Design review of a minibinder against the AP complex sigma subunit

The starting design is an 83-residue helical minibinder that rests its third and fourth helices against the sigma subunit of an amniote AP complex.

Target sequence: MIHFILLFSRQGKLRLQKWYITLPDKERKKITREIVQIILSRGHRTSSFVDWKELKLVYKRYASLYFCCAIENQDNELLTLEIVHRYVELLDKYFGNVCELDIIFNFEKAYFILDEFIIGGEIQETSKKIAVKAIEDSDMLQEEL

Starting binder sequence: MSKAAEIIQAYIEKMKASGIDFSEVVRDLEDFLEEHGGEPSFDEAFAFIRKMYDKYPGDEDATEELADMFQAIRFQQLAEENQ

Computed backbone of the complex, before any changes:
Amino acid sequence: MIHFILLFSRQGKLRLQKWYITLPDKERKKITREIVQIILSRGHRTSSFVDWKELKLVYKRYASLYFCCAIENQDNELLTLEIVHRYVELLDKYFGNVCELDIIFNFEKAYFILDEFIIGGEIQETSKKIAVKAIEDSDMLQEEL
Amino acid sequence: MSKAAEIIQAYIEKMKASGIDFSEVVRDLEDFLEEHGGEPSFDEAFAFIRKMYDKYPGDEDATEELADMFQAIRFQQLAEENQ
């Protein structure tokens, strides 16, 4: 299960947040500050995966934004990373060369597009099939190199 | 001044006090306000800030302040629509 998704700027300003677990606002803000600080302190050559408490953080930078998804230890982090990539692709297709301002201005649409992939903290089955296909195709390219 | 202009002016003052050289950004914002007589609409402000954001793609400090300003203006617009 995905616990939360955070989109934030390079200076740590939160642009979008989705919480699939119920927490008081005080705890959400505390977690957000911790996660943002951990991710922004990492070098650009580090992996997209970080252990945090009982969770795994899956994150990636796309232009001026960081996308972070917190998953349980039994969840597939490679699948999650592919879902994040596909969400950004769909944003880019919808907005036409998506940027930070598109997310800020059209945050309701950005949430609606996110719900195409994830409902109730669960990656939708169609999105899983597409993501698995993309991973398999990448593995075939590696074998040819 | 319009609400958009008030927010833009607040960010101009923030940028002048920051210790970072925002002189080009500030000049462009001041020129925009003057061209609109201190009364830009929300839509005019969004369009202008979007152009400025694209003008400074490698300037992370400038693009951060422009994005924050854009968000503040968007929230003000939405607050007025819910009245």

The binder's Phe46, Arg50, Tyr53, Phe70, Gln71, Arg74 and Leu78 cover a hydrophobic, helical patch formed by target Leu101, Ile104, Phe105 and Phe107. Alongside it, the binder's acidic Glu60, Asp61, Glu64 and Asp68 face a polar, basic stretch running from target Ser9 to Arg15.

All structures here are computed models, and the binding outcomes are predicted from them, not measured. Each mutant makes one swap in the template, meaning the best design so far.

1. The swap is glutamine in place of binder Asp68, which forms salt bridges with target Lys13 and Arg15. It is expected to weaken binding greatly, and the template stays. The model cannot place this mutant reliably on the target, so its contacts are unknown. Glutamine may fit poorly beside the basic pair, but it changes both length and charge, and this mutant cannot separate the two.

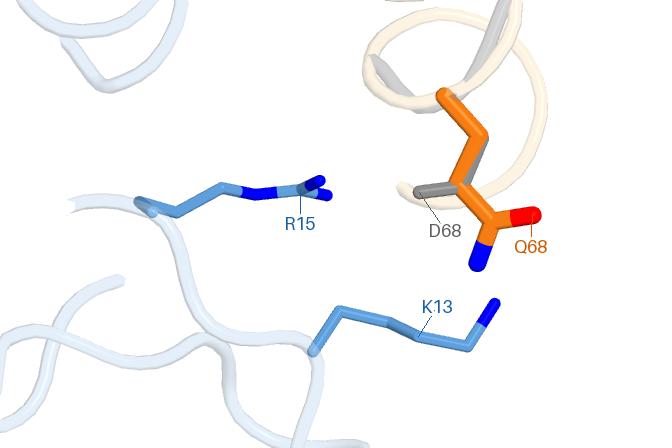
Glutamine in place of Asp68, overlaid on the template's pose near target Lys13 and Arg15, with the old side chain gray, the new one orange and target residues blue. In every panel, a dashed line is a polar contact in that particular model; some don't hold up in repeat predictions, and the text doesn't count them.

2. Methionine goes in place of binder Phe70, whose ring lies against target Leu101, Ile104 and Phe105. The mutant is predicted to bind less avidly than the template and is set aside. Methionine keeps the first two partners but loses Phe105, while binder Gln71 gains a hydrogen bond to the backbone of target Leu14. A broad, rigid ring probably covers this patch better than a slender, flexible chain.

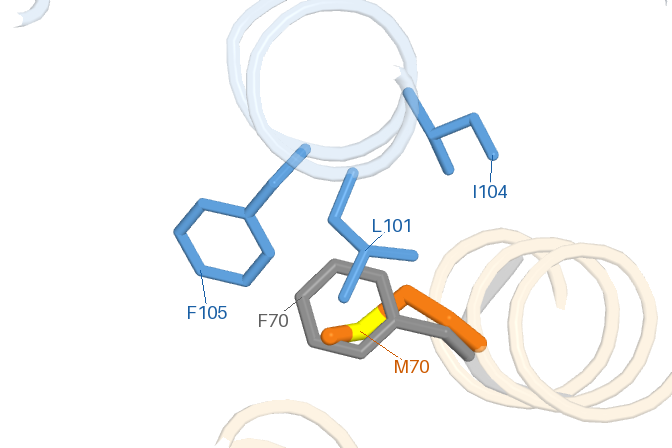
Methionine in place of Phe70, with target Leu101, Ile104 and Phe105.

3. This mutant has lysine in place of binder Arg74, which leans on target Phe105 and hydrogen bonds to its backbone. With this swap, the template is predicted to be roughly matched as a binder, so arginine stays. Lysine preserves both interactions and also reaches target Ile104. One long, positively charged chain seems able to stand in for the other.

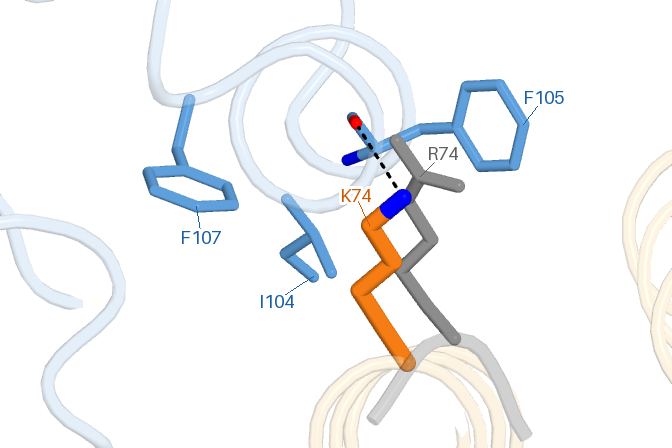
Lysine in place of Arg74, with target Ile104, Phe105 and Phe107.

4. The swap is glycine in place of binder Ala67, which sits against target Glu100. Predicted affinity moves sharply downward, and alanine is retained. Glycine only grazes target Arg15, Leu101 and Ile104, and binder Glu64 loses both its salt bridge to Arg15 and its closeness to Glu100. Removing the methyl group likely costs a snug contact and loosens the fourth helix, since glycine is a poor helix former.

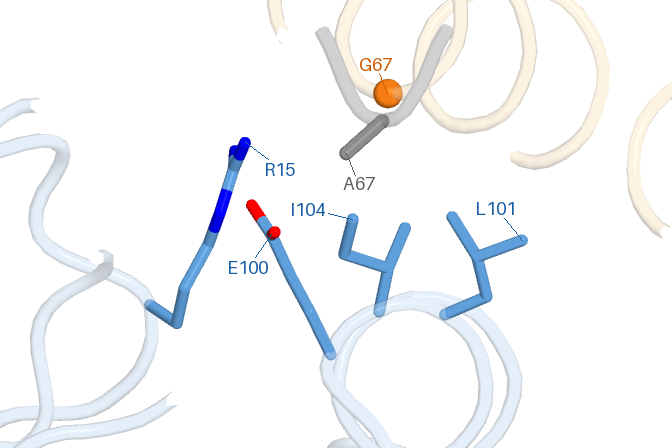
Glycine in place of Ala67, with target Arg15, Glu100, Leu101 and Ile104.

5. Arginine goes in place of binder Ile49, a third-helix residue in faint contact with target Leu101. The predicted effect on binding is strongly negative, and the swap is dropped. No dependable binding pose emerges, so contacts cannot explain the loss. Isoleucine may help hold the binder's own helices together, a job that a long, charged side chain would do badly.

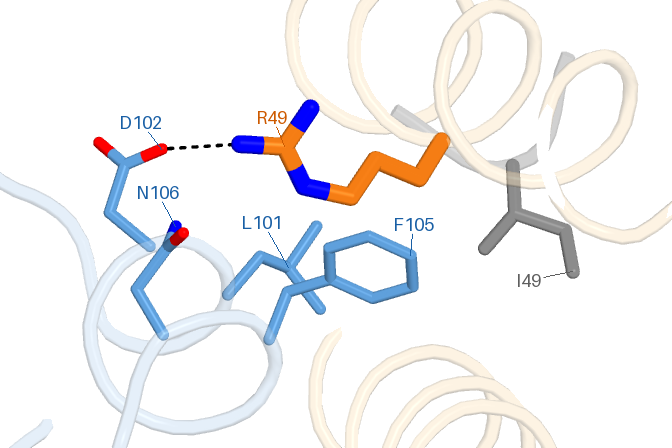
Arginine in place of Ile49, with target Leu101, Asp102, Phe105 and Asn106.

6. This mutant has leucine in place of binder Arg74, which contacts target Phe105 and bonds to its backbone. The swap is expected to leave binding about as is, and the template stands. Leucine gives up the hydrogen bond but lies against target Ile104, Phe105 and Phe107. Elsewhere, binder Asp61, Asp68 and Gln71 gain contacts with target Arg10, Lys13 and Leu14 respectively, while binder Tyr53 loses its hydrogen bond to target Glu100. Wider hydrophobic contact may offset the lost bonds, and a positive charge appears unnecessary here.

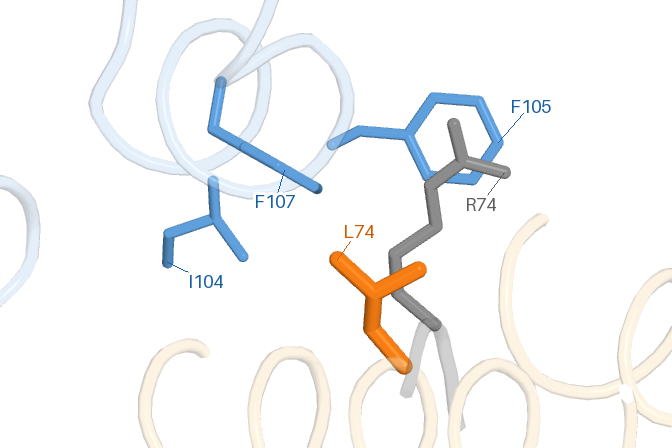
Leucine in place of Arg74, with target Ile104, Phe105 and Phe107.

7. The swap is glutamate in place of binder Arg74, the same partner of target Phe105. By prediction, this mutant should bind far less avidly than the template, so it is discarded. Glutamate touches target Ile104, Phe105 and Phe107 just as leucine does, so contacts alone do not explain the difference. The likely cost is a carboxylate partly shielded from water by hydrophobic groups, and unable to donate a hydrogen bond to the backbone.

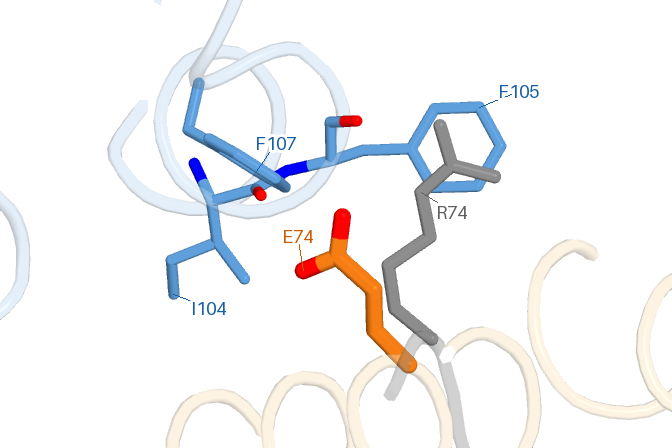
Glutamate in place of Arg74, with target Ile104, Phe105 and Phe107.

8. Histidine goes in place of binder Glu64, which hydrogen bonds to target Ser9, rests on Gln11 and pairs with Arg15, but also lies near the target's like-charged Glu100. If the swap goes ahead, the template is expected to be about matched, so it is not adopted. Histidine retains only the Gln11 contact. Relief from repulsion by Glu100 may balance the lost polar interactions.

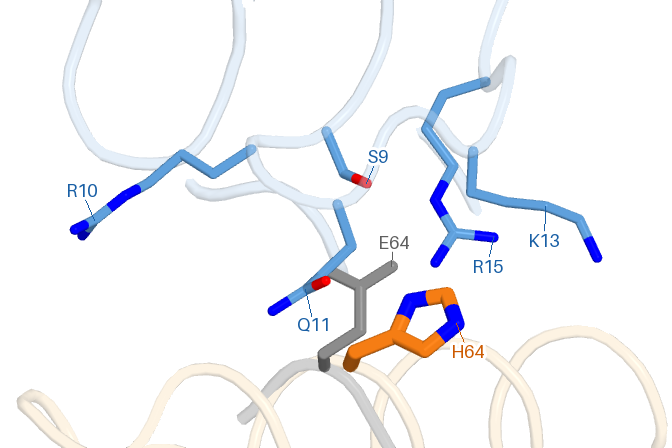
Histidine in place of Glu64, with target Ser9, Arg10, Gln11, Lys13 and Arg15.

9. This mutant has isoleucine in place of binder Arg50, which lies along target Leu101 and forms a salt bridge with target Asp102. Computed affinity hardly moves, and the template is unchanged. Isoleucine merely brushes Leu101 and cannot pair with Asp102. The salt bridge evidently adds little on balance, as is common for charges that water can also satisfy.

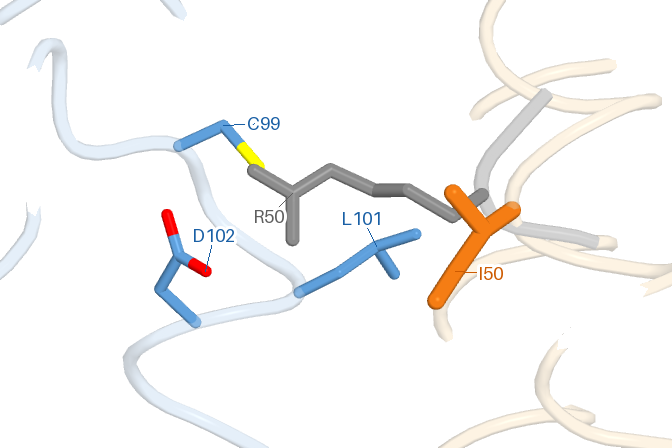
Isoleucine in place of Arg50, with target Cys99, Leu101 and Asp102.

10. The swap is tyrosine in place of binder Arg50, again the residue facing target Leu101 and Asp102. The predicted effect on binding is positive, and this mutant becomes the template. Tyrosine rests on Leu101 and hydrogen bonds to both the side chain and backbone of Asp102. Binder Asp68 also settles against target Lys13, and binder Gln71 bonds to the backbone of target Leu14. The gain probably comes from a stiff ring that keeps hydrophobic contact while positioning a hydroxyl at the patch's polar edge.

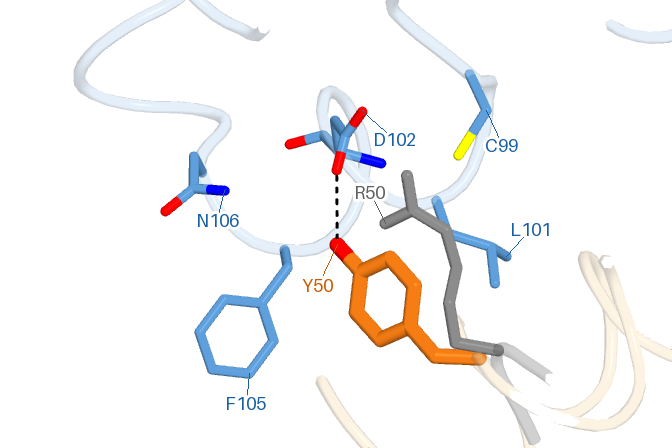
Tyrosine in place of Arg50, with target Cys99, Leu101, Asp102, Phe105 and Asn106.

11. Tyrosine goes in place of binder Phe46, which lies against target Phe105. This is expected to leave binding essentially as is, and phenylalanine stays. The new ring meets Phe105 too, and its hydroxyl finds no target partner. The aromatic ring common to both residues seems to supply what this position needs.

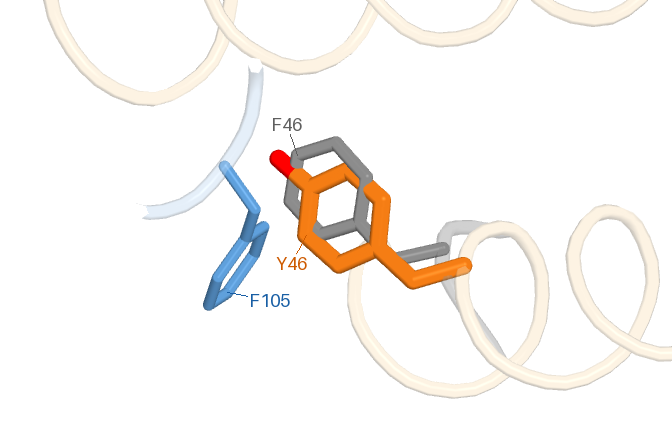
Tyrosine in place of Phe46, with target Phe105.

12. This mutant has methionine in place of binder Tyr53, which in the current template touches target Cys99 and Leu101. The model indicates that it should bind less avidly than the template, so tyrosine is kept. Methionine holds on to Leu101 alone, and binder Tyr50 loses its bond to the backbone of target Asp102. The ring may both cover more target surface and steady Tyr50, about one helical turn away.

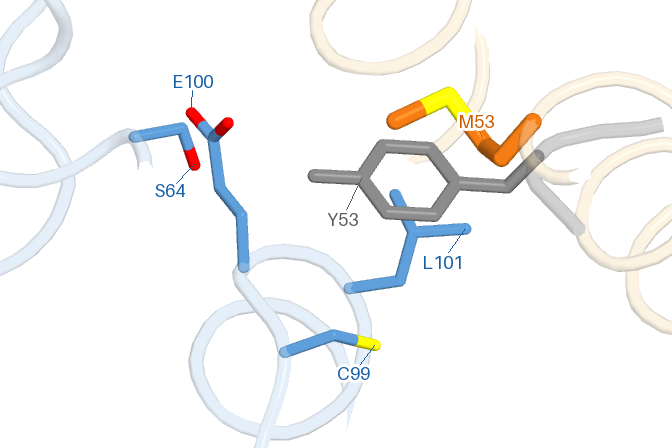
Methionine in place of Tyr53, with target Ser64, Cys99, Glu100 and Leu101.

13. The swap is glutamine in place of binder Asp68, now in the Tyr50 template, where aspartate contacts target Lys13 and forms a salt bridge with target Arg15. The template is predicted to remain the better binder and is retained. Glutamine only skims those two residues. Binder Tyr53 gains contact with target Glu100, but binder Tyr50 and Gln71 lose their hydrogen bonds to the target backbone. The longer amide seems to surrender the salt bridge without finding a useful replacement.

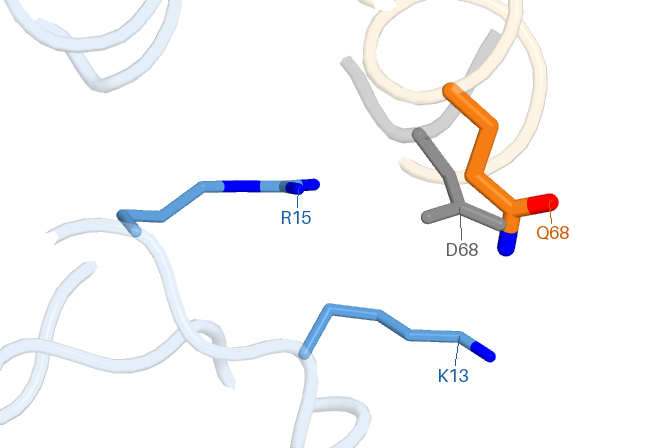
Glutamine in place of Asp68, with target Lys13 and Arg15.

14. Asparagine goes in place of binder Glu65, which makes only glancing contact with target Gln11. Under this swap, predicted affinity stays about level, and glutamate remains. Asparagine has no consistent target partner. Binder Tyr50 loses its bond to the backbone of target Asp102, and binder Tyr53 and Asp68 no longer rest on target Cys99 and Lys13 respectively. The position appears peripheral, and those contacts may count for little in themselves.

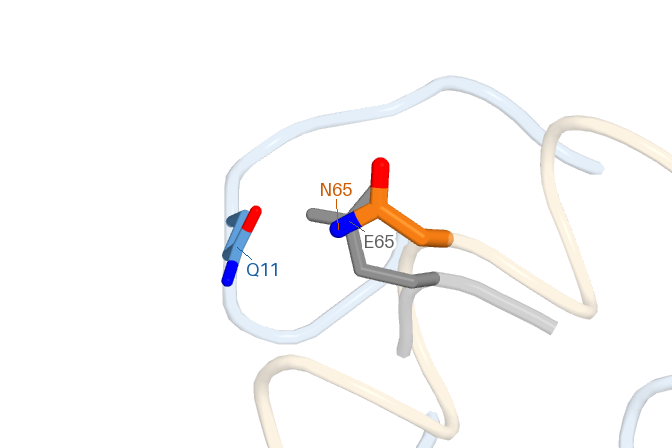
Asparagine in place of Glu65, with target Gln11.

15. This mutant has asparagine in place of binder Asp68, the neighbor of target Lys13 and salt-bridge partner of target Arg15. The computed effect on binding is positive, and Asn68 joins Tyr50 in the template. Asparagine exchanges the old contacts for a hydrogen bond to Arg15. Because glutamine offers the same amide and fares worse, length appears to matter more than charge. Asparagine keeps the reach of aspartate and may cost less to withdraw from water.

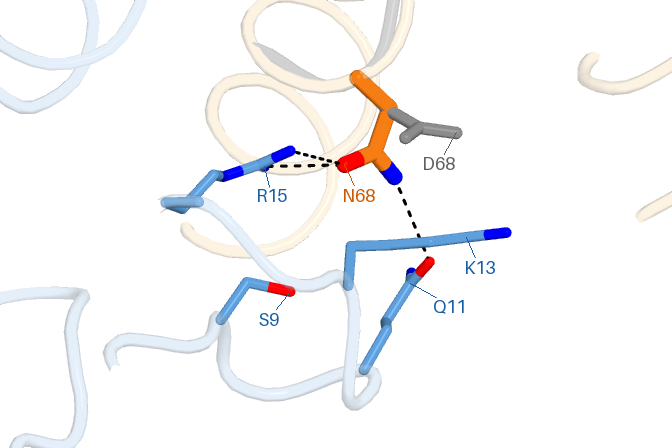
Asparagine in place of Asp68, with target Ser9, Gln11, Lys13 and Arg15.

16. The swap is valine in place of binder Ala67, whose methyl group meets target Glu100. It is expected to weaken binding and is not carried forward. Valine presses on target Arg15, Glu100 and Leu101, but hydrogen bonds disappear between binder Tyr53 and target Glu100, and between the backbone of binder Glu60 and target Arg10. The branched chain probably wedges the surfaces apart. Taken with the glycine mutant, this suggests an alanine-sized space.

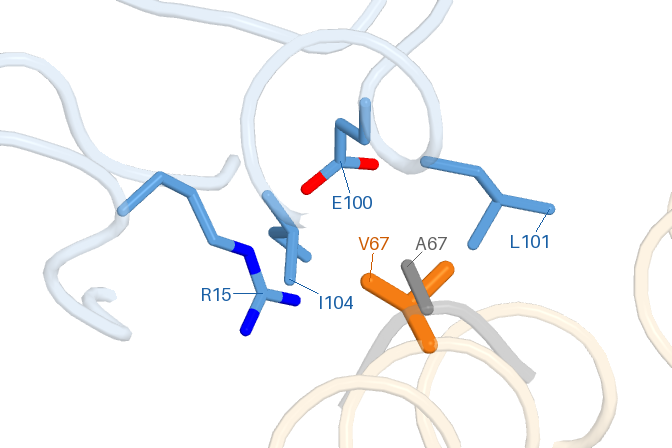
Valine in place of Ala67, with target Arg15, Glu100, Leu101 and Ile104.

17. Valine goes in place of binder Leu78, which touches target Phe107 near the end of the fourth helix. The mutant is predicted to bind more avidly than the template and replaces it. Valine still meets Phe107. Elsewhere, target Arg10 loses its bond to the backbone of binder Glu60 and its salt bridge with binder Asp61, and binder Gln71 stops bonding to target Arg15. The shorter chain may fit more comfortably against the ring, but the contacts do not explain the gain.

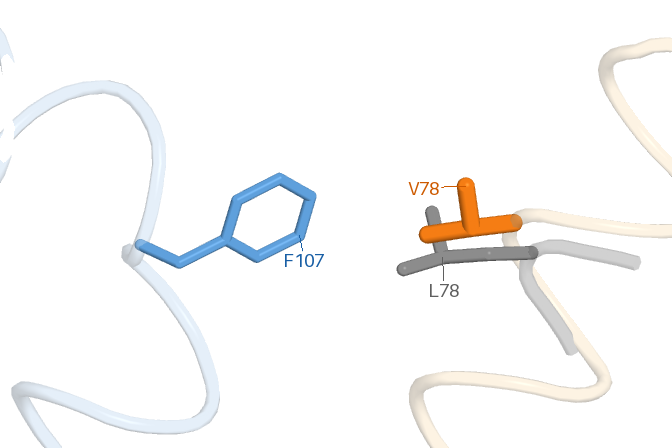
Valine in place of Leu78, with target Phe107.

The best design overall has tyrosine in place of Arg50, asparagine in place of Asp68 and valine in place of Leu78. It is predicted to bind far better than the starting design, and its interface is modelled with confidence.

Final binder sequence: MSKAAEIIQAYIEKMKASGIDFSEVVRDLEDFLEEHGGEPSFDEAFAFIYKMYDKYPGDEDATEELANMFQAIRFQQVAEENQ

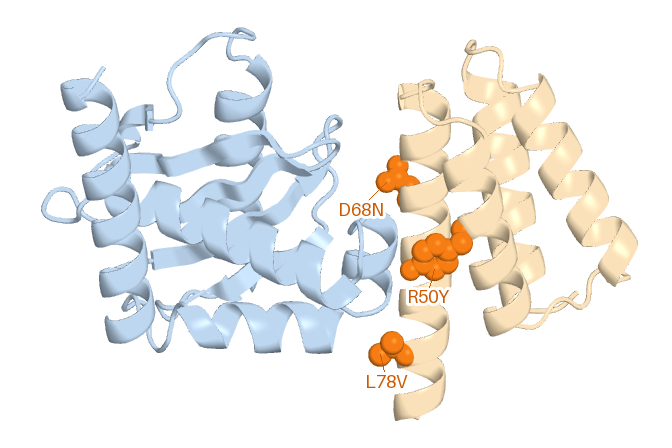
The whole final complex, with the target pale blue, the binder pale orange and the swapped side chains Tyr50, Asn68 and Val78 as orange spheres.

Over the target's Leu101, Ile104 and Phe105, the predictions favor aromatic binder residues: phenylalanine at 70, tyrosine at 53, either ring at 46, and a tyrosine at 50 that also hydrogen bonds to target Asp102. Against target Phe107, they prefer valine to leucine at binder position 78. Near target Arg15 and Glu100, size appears to count most, with alanine favored at binder position 67 and the short, neutral asparagine at 68. Binder position 74 accepts arginine, lysine or leucine, and position 64 accepts glutamate or histidine.

In the binder, the predictions argue against methionine at 53 or 70, glycine or valine at 67, glutamine at 68, glutamate at 74 and arginine at 49. Overall, they favor close fit and well-placed hydrogen bonds over preserving every salt bridge.